Our target is a PTS EIIA type-2 domain-containing protein, with this sequence: MKVIRELLNKELIFFENADNKEEILRKMGRKLLENGLVKEGFIESIVKREEKYPTGIDLSVVGEDLPNVAVPHSEPEYSNCKKLVVVKLEKDIKFNNMIDPSKELKVKYLFFILNNEKSNQTNILSHLMSFLTQESKMKGLENLKTKDEVYQYLISNK

And here is the 87-residue minibinder we started from: EESVIEILEEILEEFEPEGDSEVARYLRKLIRYYKRVREKKGEDGEEEAKELLKYIRRFLRYATKNGVSKKFVKVILILLFEVLFML

The two are predicted to dock like this:
């Protein structure tokens, strides 16, 4: 069984549109704050962290024609839960490459890791990275059009 | 429960060489470096994490010039995020 299934909630799968990186981070931060999933300070923390330590991942090193992703996160003290938030962007948004922050890349998906415990972080990361580095799984995600479809796809035992 | 080091080492043990076992040895050095940095606290730990981040980025740039496997990418991404979480 994958740890990812325990972190998922259908209500934490979003389809969004925004003009830039800061706008989408603030929009998602407000949604998470309003739903009680994060604490005061989360929005400023995640925006500042992404600027200082970009999380954009160029998946072309894994497979051809894969969409790029970013994995924004904040300190455990700002989270009230252990959840994975999935955002599919209707238009790609520029983020900076985590390996080379001077470079920009177009991101299609955001994965927010909400984790209010310091332990088990690597286990969550290992499972997420395993998913992201499987070409067929990322490509299959792009064909899905509803929250229900994305949810069922992500929790499947394939 | 399971430590970060054990998970990274288990993944690395599944690493199959496609070119150069030197890359695997270097990655093991990086994991040991991460372990030492993780044991530090406060301002000293943050400064060492910043230095480790620079080192990982430099190493990755070198490794990608020489070709890399998908397992290598997975391990290095996990390591990068673990260092970022220390900051």

Let's look at the site. The target offered a hydrophobic patch formed by loop residues Ile57, Val71, Met98 and Ile99 and helix residues Leu125 and Met129. Around it lay Arg49, Tyr53, Val61, Val62, His73 and Thr122. The binder laid its fourth helix across this patch, with support from its third and first helices.

Every structure and outcome you'll meet was computed, so the rankings reflect predicted binding, and nothing was measured.

## Round 1: Position 78

We began with Ile78→Leu in the binder's fourth helix, where isoleucine rested against the target's Ser126 and Met129. The variant ranked about level with the starting design, which remained the current lead. Leucine met the same partners, suggesting that either branching pattern suited this spot.

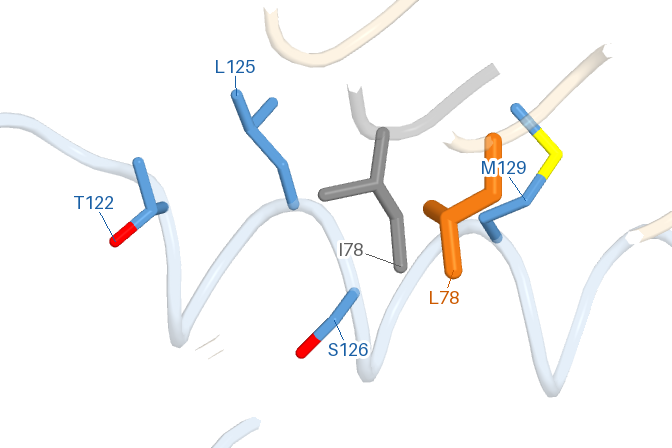
Ile78→Leu, with the old side chain in gray, the new one in orange, and target residues including Ser126 and Met129 in blue. Only one of the repeated predictions is pictured each time, with dashes for its possible hydrogen bonds; the text follows the consensus of the predictions, so the two can differ.

## Round 2: Positions 64 and 82

Next came Thr64→Ile/Glu82→Val. Thr64, in the binder's third helix, had no steady partner, while Glu82, in the fourth, hydrogen-bonded to target Thr122 and leaned on Leu125.

The pair ranked higher and became the current lead. Ile64 now reached target Val61, while Val82 only grazed Thr122 and Leu125. Either the new hydrophobic contact or the removal of a charge beside a greasy surface could have helped; we can't separate them.

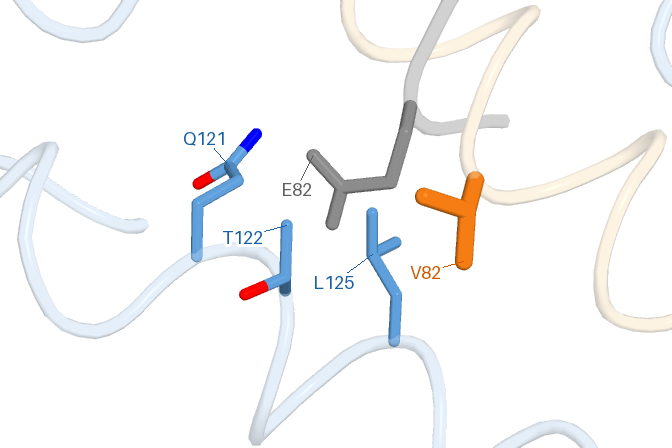
Glu82→Val beside target Gln121, Thr122 and Leu125.

## Round 3: Position 84

Leu84→Ile altered a fourth-helix residue that lay against target Tyr53 and Met98. The ranking hardly moved, and leucine stayed. Isoleucine kept Met98, lost Tyr53 and made a backbone hydrogen bond to target Arg49, perhaps an even trade.

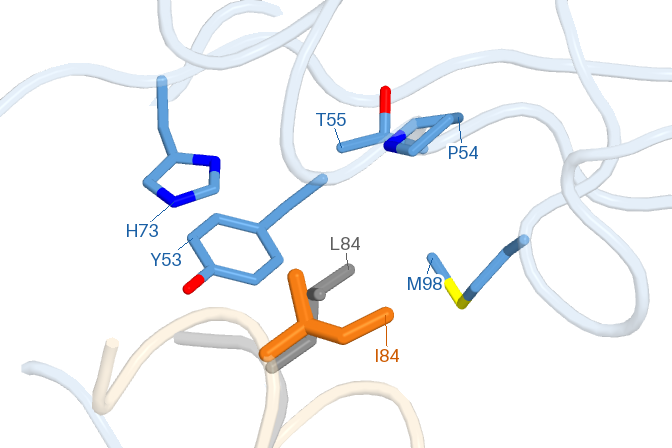
Leu84→Ile among target Tyr53, His73 and Met98.

## Round 4: Position 81

Phe81→Leu took us to the middle of the interface, where the binder's ring touched target Val71, Met98, Leu125 and Met129. This design ranked higher, and the change was carried forward.

Leucine gave up Val71, picked up target Ile57 and kept the other partners. Nearby, binder Ile78 regained target Ser126. Because the change came alone, it earns the credit. A smaller hydrophobic side chain may have let the helix settle more comfortably into the patch.

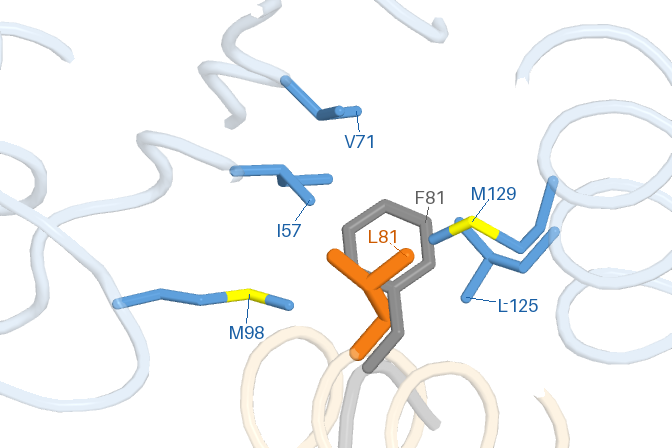
Phe81→Leu surrounded by target Ile57, Val71, Met98, Leu125 and Met129.

## Round 5: Positions 1, 3 and 84

This round combined Glu1→Met/Ser3→Ile/Leu84→Ile. In the current lead, Glu1 brushed target Asn123 and Ser3 had no lasting contact. Leu84 touched target Tyr53 and Met98, with backbone hydrogen bonds to Arg49 and His73.

The result was roughly a tie, and nothing was kept. Neither new residue at the binder's N-terminus engaged the target, so their hydrophobic surface probably went unused. Ile84 again let go of target Tyr53.

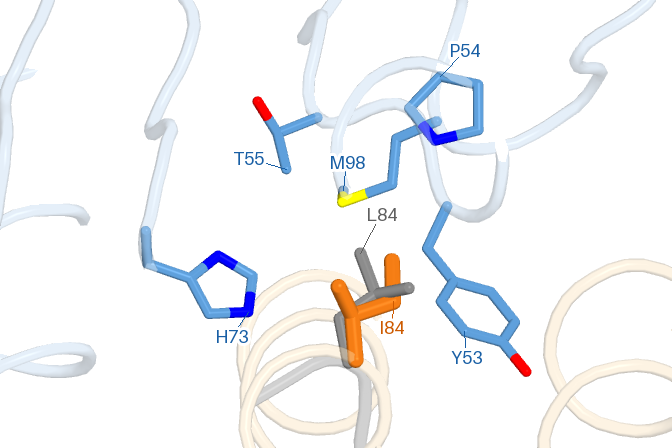
Leu84→Ile near target Tyr53, Pro54, His73 and Met98.

## Round 6: Positions 57, 64 and 80

Now consider Arg57→Ser/Ile64→Tyr/Leu80→Thr. The binder's Arg57 hydrogen-bonded to the backbone of target Met98 and lay along Ile99 and Pro101. Ile64 touched target Val61, and Leu80 covered target Met98 and Ile99.

The combination ranked lower and was dropped. Serine bonded to the backbone of Ile99 instead and no longer reached Pro101, while tyrosine and threonine kept their predecessors' partners. Small polar side chains may have covered this hydrophobic loop less well, though the bulkier tyrosine could share the blame.

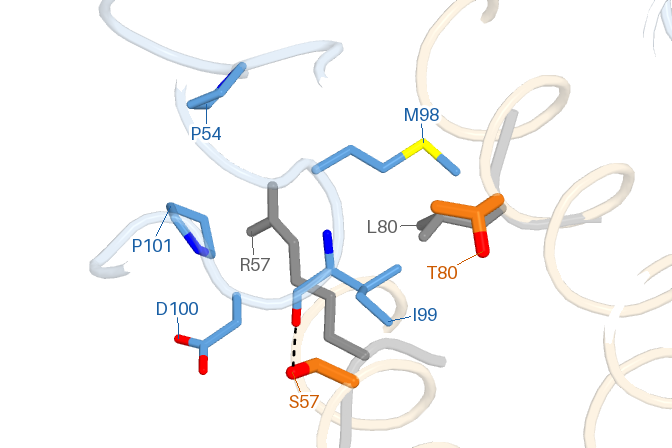
Arg57→Ser/Leu80→Thr against target Met98, Ile99, Asp100 and Pro101.

## Round 7: Position 1

Glu1→Met was then tried alone, replacing the glutamate that skimmed target Asn123. It ranked about the same, leaving the current lead in place. Methionine found no steady partner, as you might expect at a loose chain end.

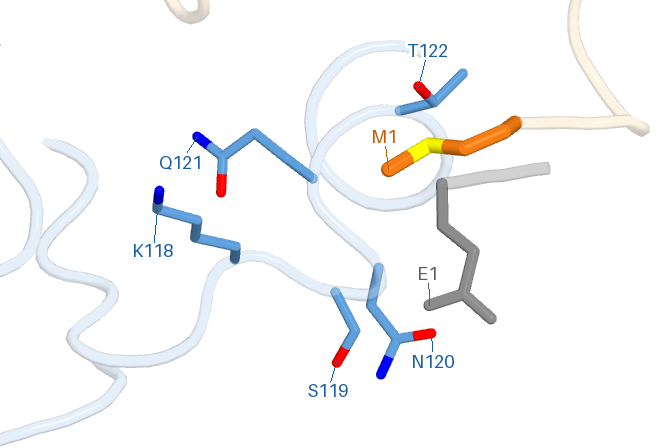
Glu1→Met with the target stretch from Lys118 to Thr122.

## Round 8: Position 84

Leu84→Ile returned by itself, now with leucine at binder position 81. The original residue touched target Tyr53 and Met98, and its backbone bonded to Arg49 and His73. The ranking was essentially unchanged, so Leu84 remained. Isoleucine held only Met98 and Arg49, and the contacts don't explain why those losses cost so little.

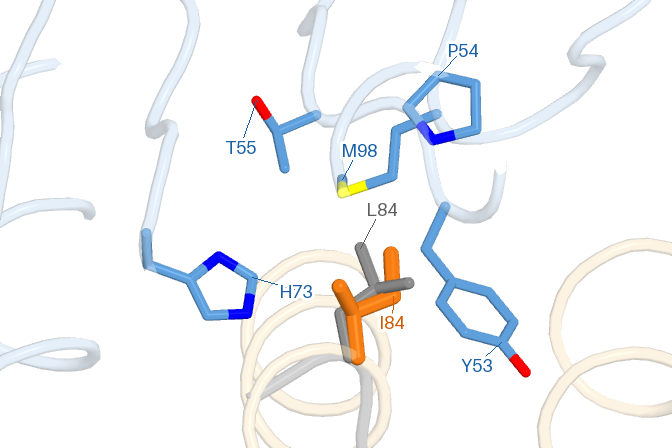
Leu84→Ile facing target Tyr53, Thr55, His73 and Met98.

## Round 9: Positions 1, 2 and 57

The next set was Glu1→Asp/Glu2→Met/Arg57→Leu. On the binder, Glu1 lightly touched target Asn123, Glu2 had no regular partner, and Arg57 held the target loop at Met98, Ile99 and Pro101.

This variant ranked lower and was set aside. Asp1 and Met2 made only glancing contacts around target Asn123. Leu57 kept Ile99 but lost Pro101 and the hydrogen bond, which its side chain cannot form, and binder Leu77 and Leu80 both slipped off Ile99. A looser hold on that loop is a plausible cause, although no change was isolated.

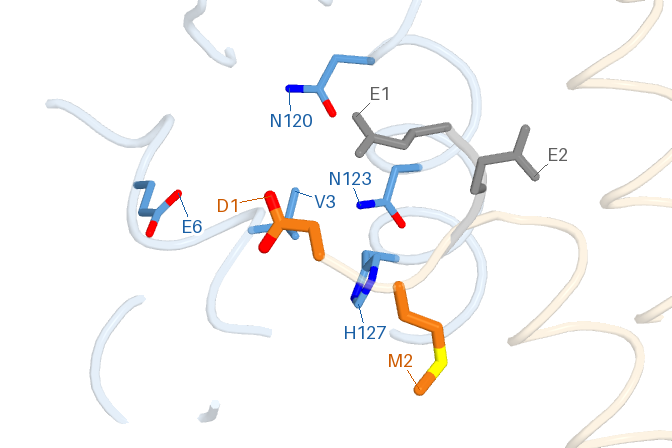
Glu1→Asp/Glu2→Met near target Val3, Asn120, Asn123 and His127, with the old binder laid onto the new pose.

## Round 10: Positions 70 and 78

In Lys70→Gln/Ile78→Leu, the binder's lysine had been resting on target Val62, and its isoleucine on Ser126 and Met129. The pair ranked alongside the current lead and wasn't adopted. Glutamine still met Val62, while leucine exchanged Met129 for target Leu125. The charge at binder position 70 appeared dispensable.

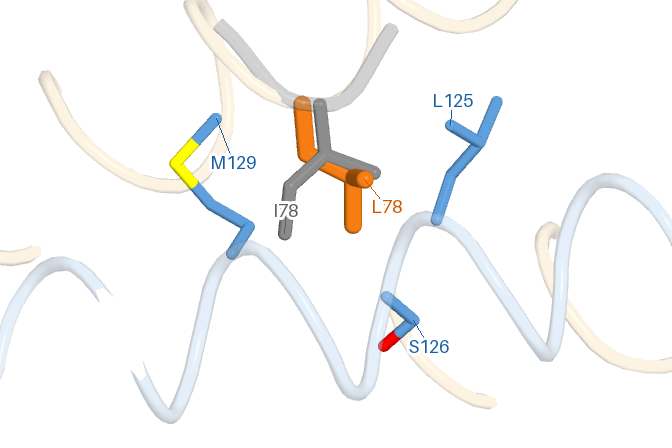
Ile78→Leu beside target Leu125, Ser126 and Met129.

## Round 11: Positions 77, 81 and 85

Leu77→Met/Leu81→Met/Phe85→Val ran along one face of the binder's fourth helix. Leu77 touched target Ile99, and Leu81 sat among target Ile57, Met98, Leu125 and Met129. Phe85 filled a target pocket lined by Val71, His73, Ile113, Gln121 and Leu125.

Together they ranked lower, and the current lead stood. Both methionines found hydrophobic partners, including Met98 and Met129, but valine reached only Gln121 and Leu125. An underfilled pocket seems a likely reason, though the methionines may also have mattered.

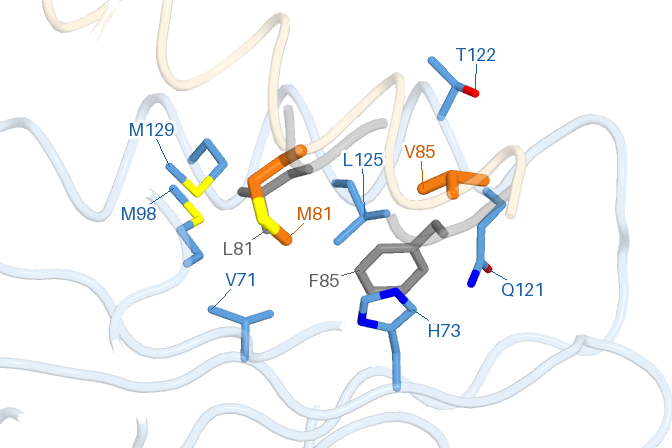
Leu81→Met/Phe85→Val among target Val71, His73, Met98, Gln121 and Leu125.

## Round 12: Positions 85 and 87

Then came Phe85→Tyr/Leu87→Phe. The binder's Phe85 occupied the pocket we just met, and its terminal Leu87 lay on target Tyr53, with a backbone hydrogen bond to Arg49.

The variant ranked neither clearly higher nor lower, and wasn't kept. Tyrosine hydrogen-bonded to the backbone of target Val71, and Phe87 preserved leucine's contacts. The new bond may only have repaid the cost of taking a hydroxyl out of water.

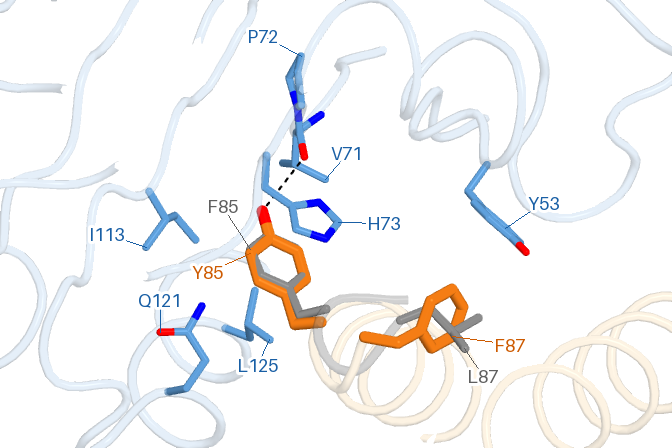
Phe85→Tyr/Leu87→Phe with target Tyr53, Val71, His73 and Ile113.

## Round 13: Positions 1, 57 and 77

Glu1→Pro/Arg57→Asn/Leu77→Asn followed. The binder's Glu1 grazed target Asn123, Arg57 engaged target Met98, Ile99 and Pro101, and Leu77 also pressed on Ile99.

This one ranked far lower and was discarded. The prediction couldn't place the binder reliably, so we have no new contacts to read. Putting a polar amide on the hydrophobic face while shortening the arginine may have undermined the hold around Ile99.

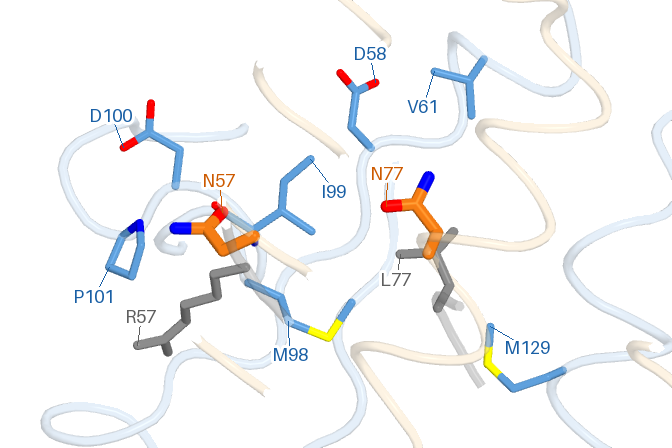
Arg57→Asn/Leu77→Asn with target Val61, Met98, Ile99 and Pro101.

## Round 14: Positions 34, 50 and 73

Tyr34→Gln/Lys50→Arg/Val73→Ser involved the binder's second, third and fourth helices. Tyr34 just reached target Thr122, Lys50 sat near the like charge of target Lys52, and Val73 nestled against target Val62.

The design ranked far lower, and none of it was retained. No dependable bound arrangement emerged, so any explanation is tentative. Serine probably removed hydrophobic contact, arginine kept the positive charge, and losing tyrosine might have disturbed the binder's own fold.

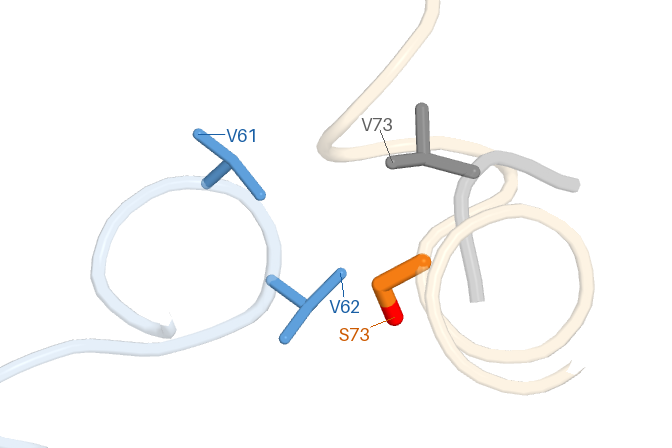
Val73→Ser beside target Val61 and Val62, with the variant laid onto the earlier design's pose.

## Round 15: Positions 4, 57 and 85

What about Val4→Ile/Arg57→Gln/Phe85→Leu? Binder Val4 touched target Thr122, Arg57 held the target's Met98 loop, and Phe85 sat in the pocket by target His73.

The ranking stayed about level, so the current lead was unchanged. Isoleucine kept Thr122, and glutamine preserved the hydrogen bond to the Met98 backbone. Leucine lost target Val71 and Ile113 but, unlike valine earlier, still reached His73. These replacements may have kept what mattered most, with new binder contacts at target Val61 and Val62 offsetting the rest.

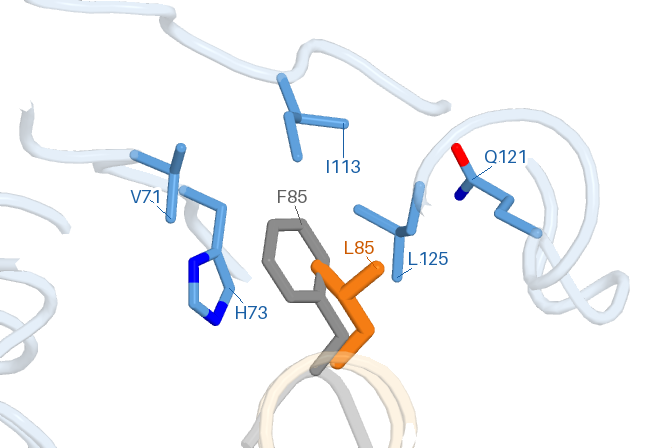
Phe85→Leu among target Val71, His73, Ile113, Gln121 and Leu125.

## Round 16: Positions 1, 7 and 77

Here the changes were Glu1→Asp/Ile7→Lys/Leu77→Met. The binder's Glu1 and Ile7 both made faint contact with target Asn123, while Leu77 rested on target Ile99.

The trio ranked higher and took over as the current lead. Asp1 made a backbone hydrogen bond to target Thr122, Lys7 had no steady partner, and Met77 spanned target Val61, Met98 and Met129. Methionine's flexible reach is an appealing explanation. But Met77 and Asp1 had each appeared in a lower-ranking combination, and none of these changes was tested alone.

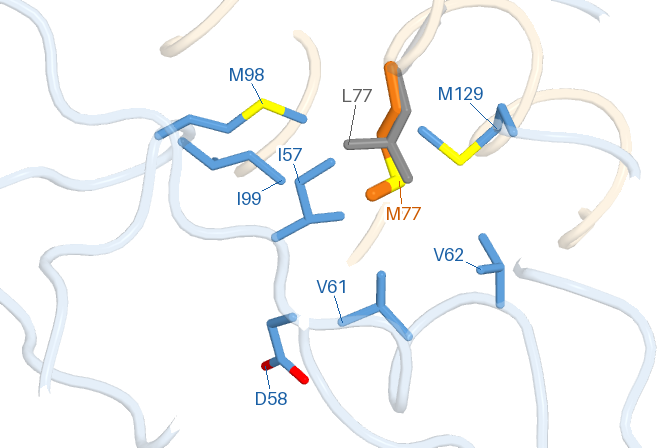
Leu77→Met amid target Val61, Met98, Ile99 and Met129.

## Round 17: Positions 57, 61 and 74

Next was Arg57→Trp/Arg61→Asn/Lys74→Phe. Binder Arg57 bonded to the backbone of target Met98, Arg61 lay against target Asp100, and Lys74 stretched along target Met129 and Thr133.

The variant ranked far lower and went no further. Its placement on the target was too uncertain to interpret. The large rings may have crowded the interface, and removing positive charge near Asp100 could have added to the cost.

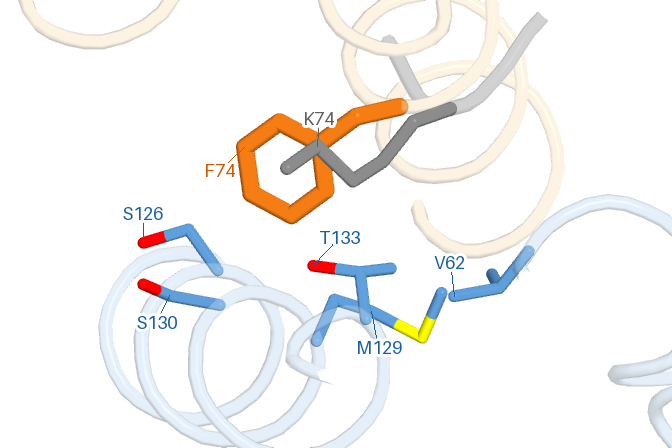
Lys74→Phe with target Val62, Met129, Ser130 and Thr133.

## Round 18: Position 84

Leu84→Ile was tried on the updated lead, whose leucine still touched target Tyr53 and Met98 and bonded through its backbone to Arg49 and His73. The two designs ranked about equally, and leucine was retained. Isoleucine kept Met98 and Arg49, while binder Lys7 gained a hydrogen bond to target Ser126. Position 84 seemed to accept either isomer.

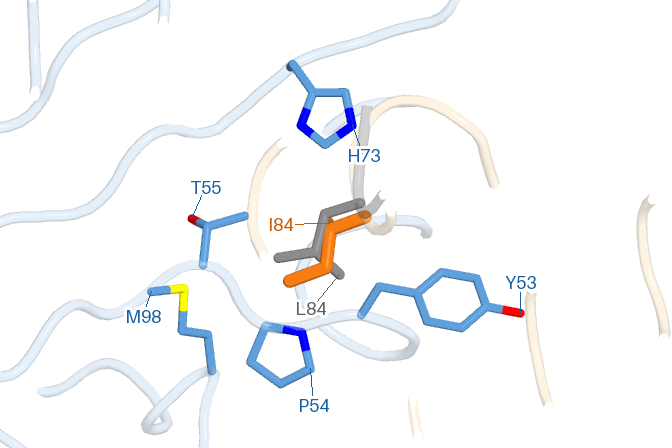
Leu84→Ile next to target Tyr53, His73 and Met98.

## The design and its target

The best design was the one from round 16, which ranked far higher than the start and had a confidently predicted interface. It carried Glu1→Asp/Ile7→Lys/Thr64→Ile/Leu77→Met/Phe81→Leu/Glu82→Val.

Here is its sequence: DESVIEKLEEILEEFEPEGDSEVARYLRKLIRYYKRVREKKGEDGEEEAKELLKYIRRFLRYAIKNGVSKKFVKVIMILLLVVLFML

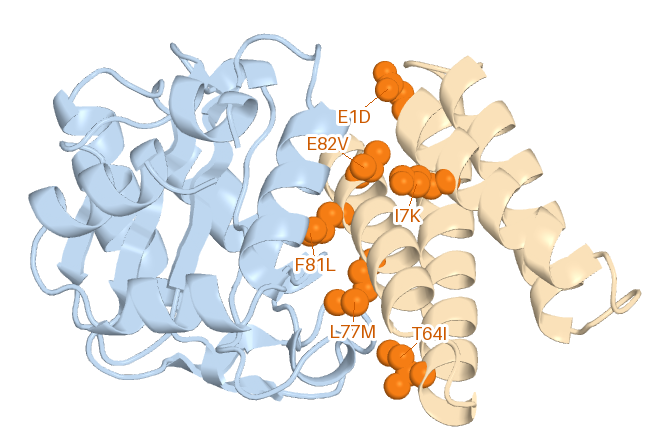
The whole final complex, with the target in pale blue, the binder in pale orange, and side chains that differ from the start as orange spheres.

So what does this target want? The predictions favored a hydrophobic helix face, built from binder positions 77, 78, 80, 81, 84 and 85, over the target's Met98, Leu125 and Met129 patch. The cleanest lesson was leucine over phenylalanine at 81. Positions 78 and 84 took leucine or isoleucine, and 85 accommodated an aromatic ring or leucine. Isoleucine at 64, methionine at 77 and valine at 82 were favored as parts of combinations.

Beside that face, the predictions favored a long hydrogen-bond donor at binder position 57, arginine or glutamine, able to reach the backbone of target Met98.

The things to avoid all came from combined changes, so treat them as cautions. They were small polar residues at binder positions 73, 77 and 80, valine at 85, and bulky rings at 57 and 74. The designs predicted to bind best kept the hydrophobic patch covered and the target's Met98 loop held from the side.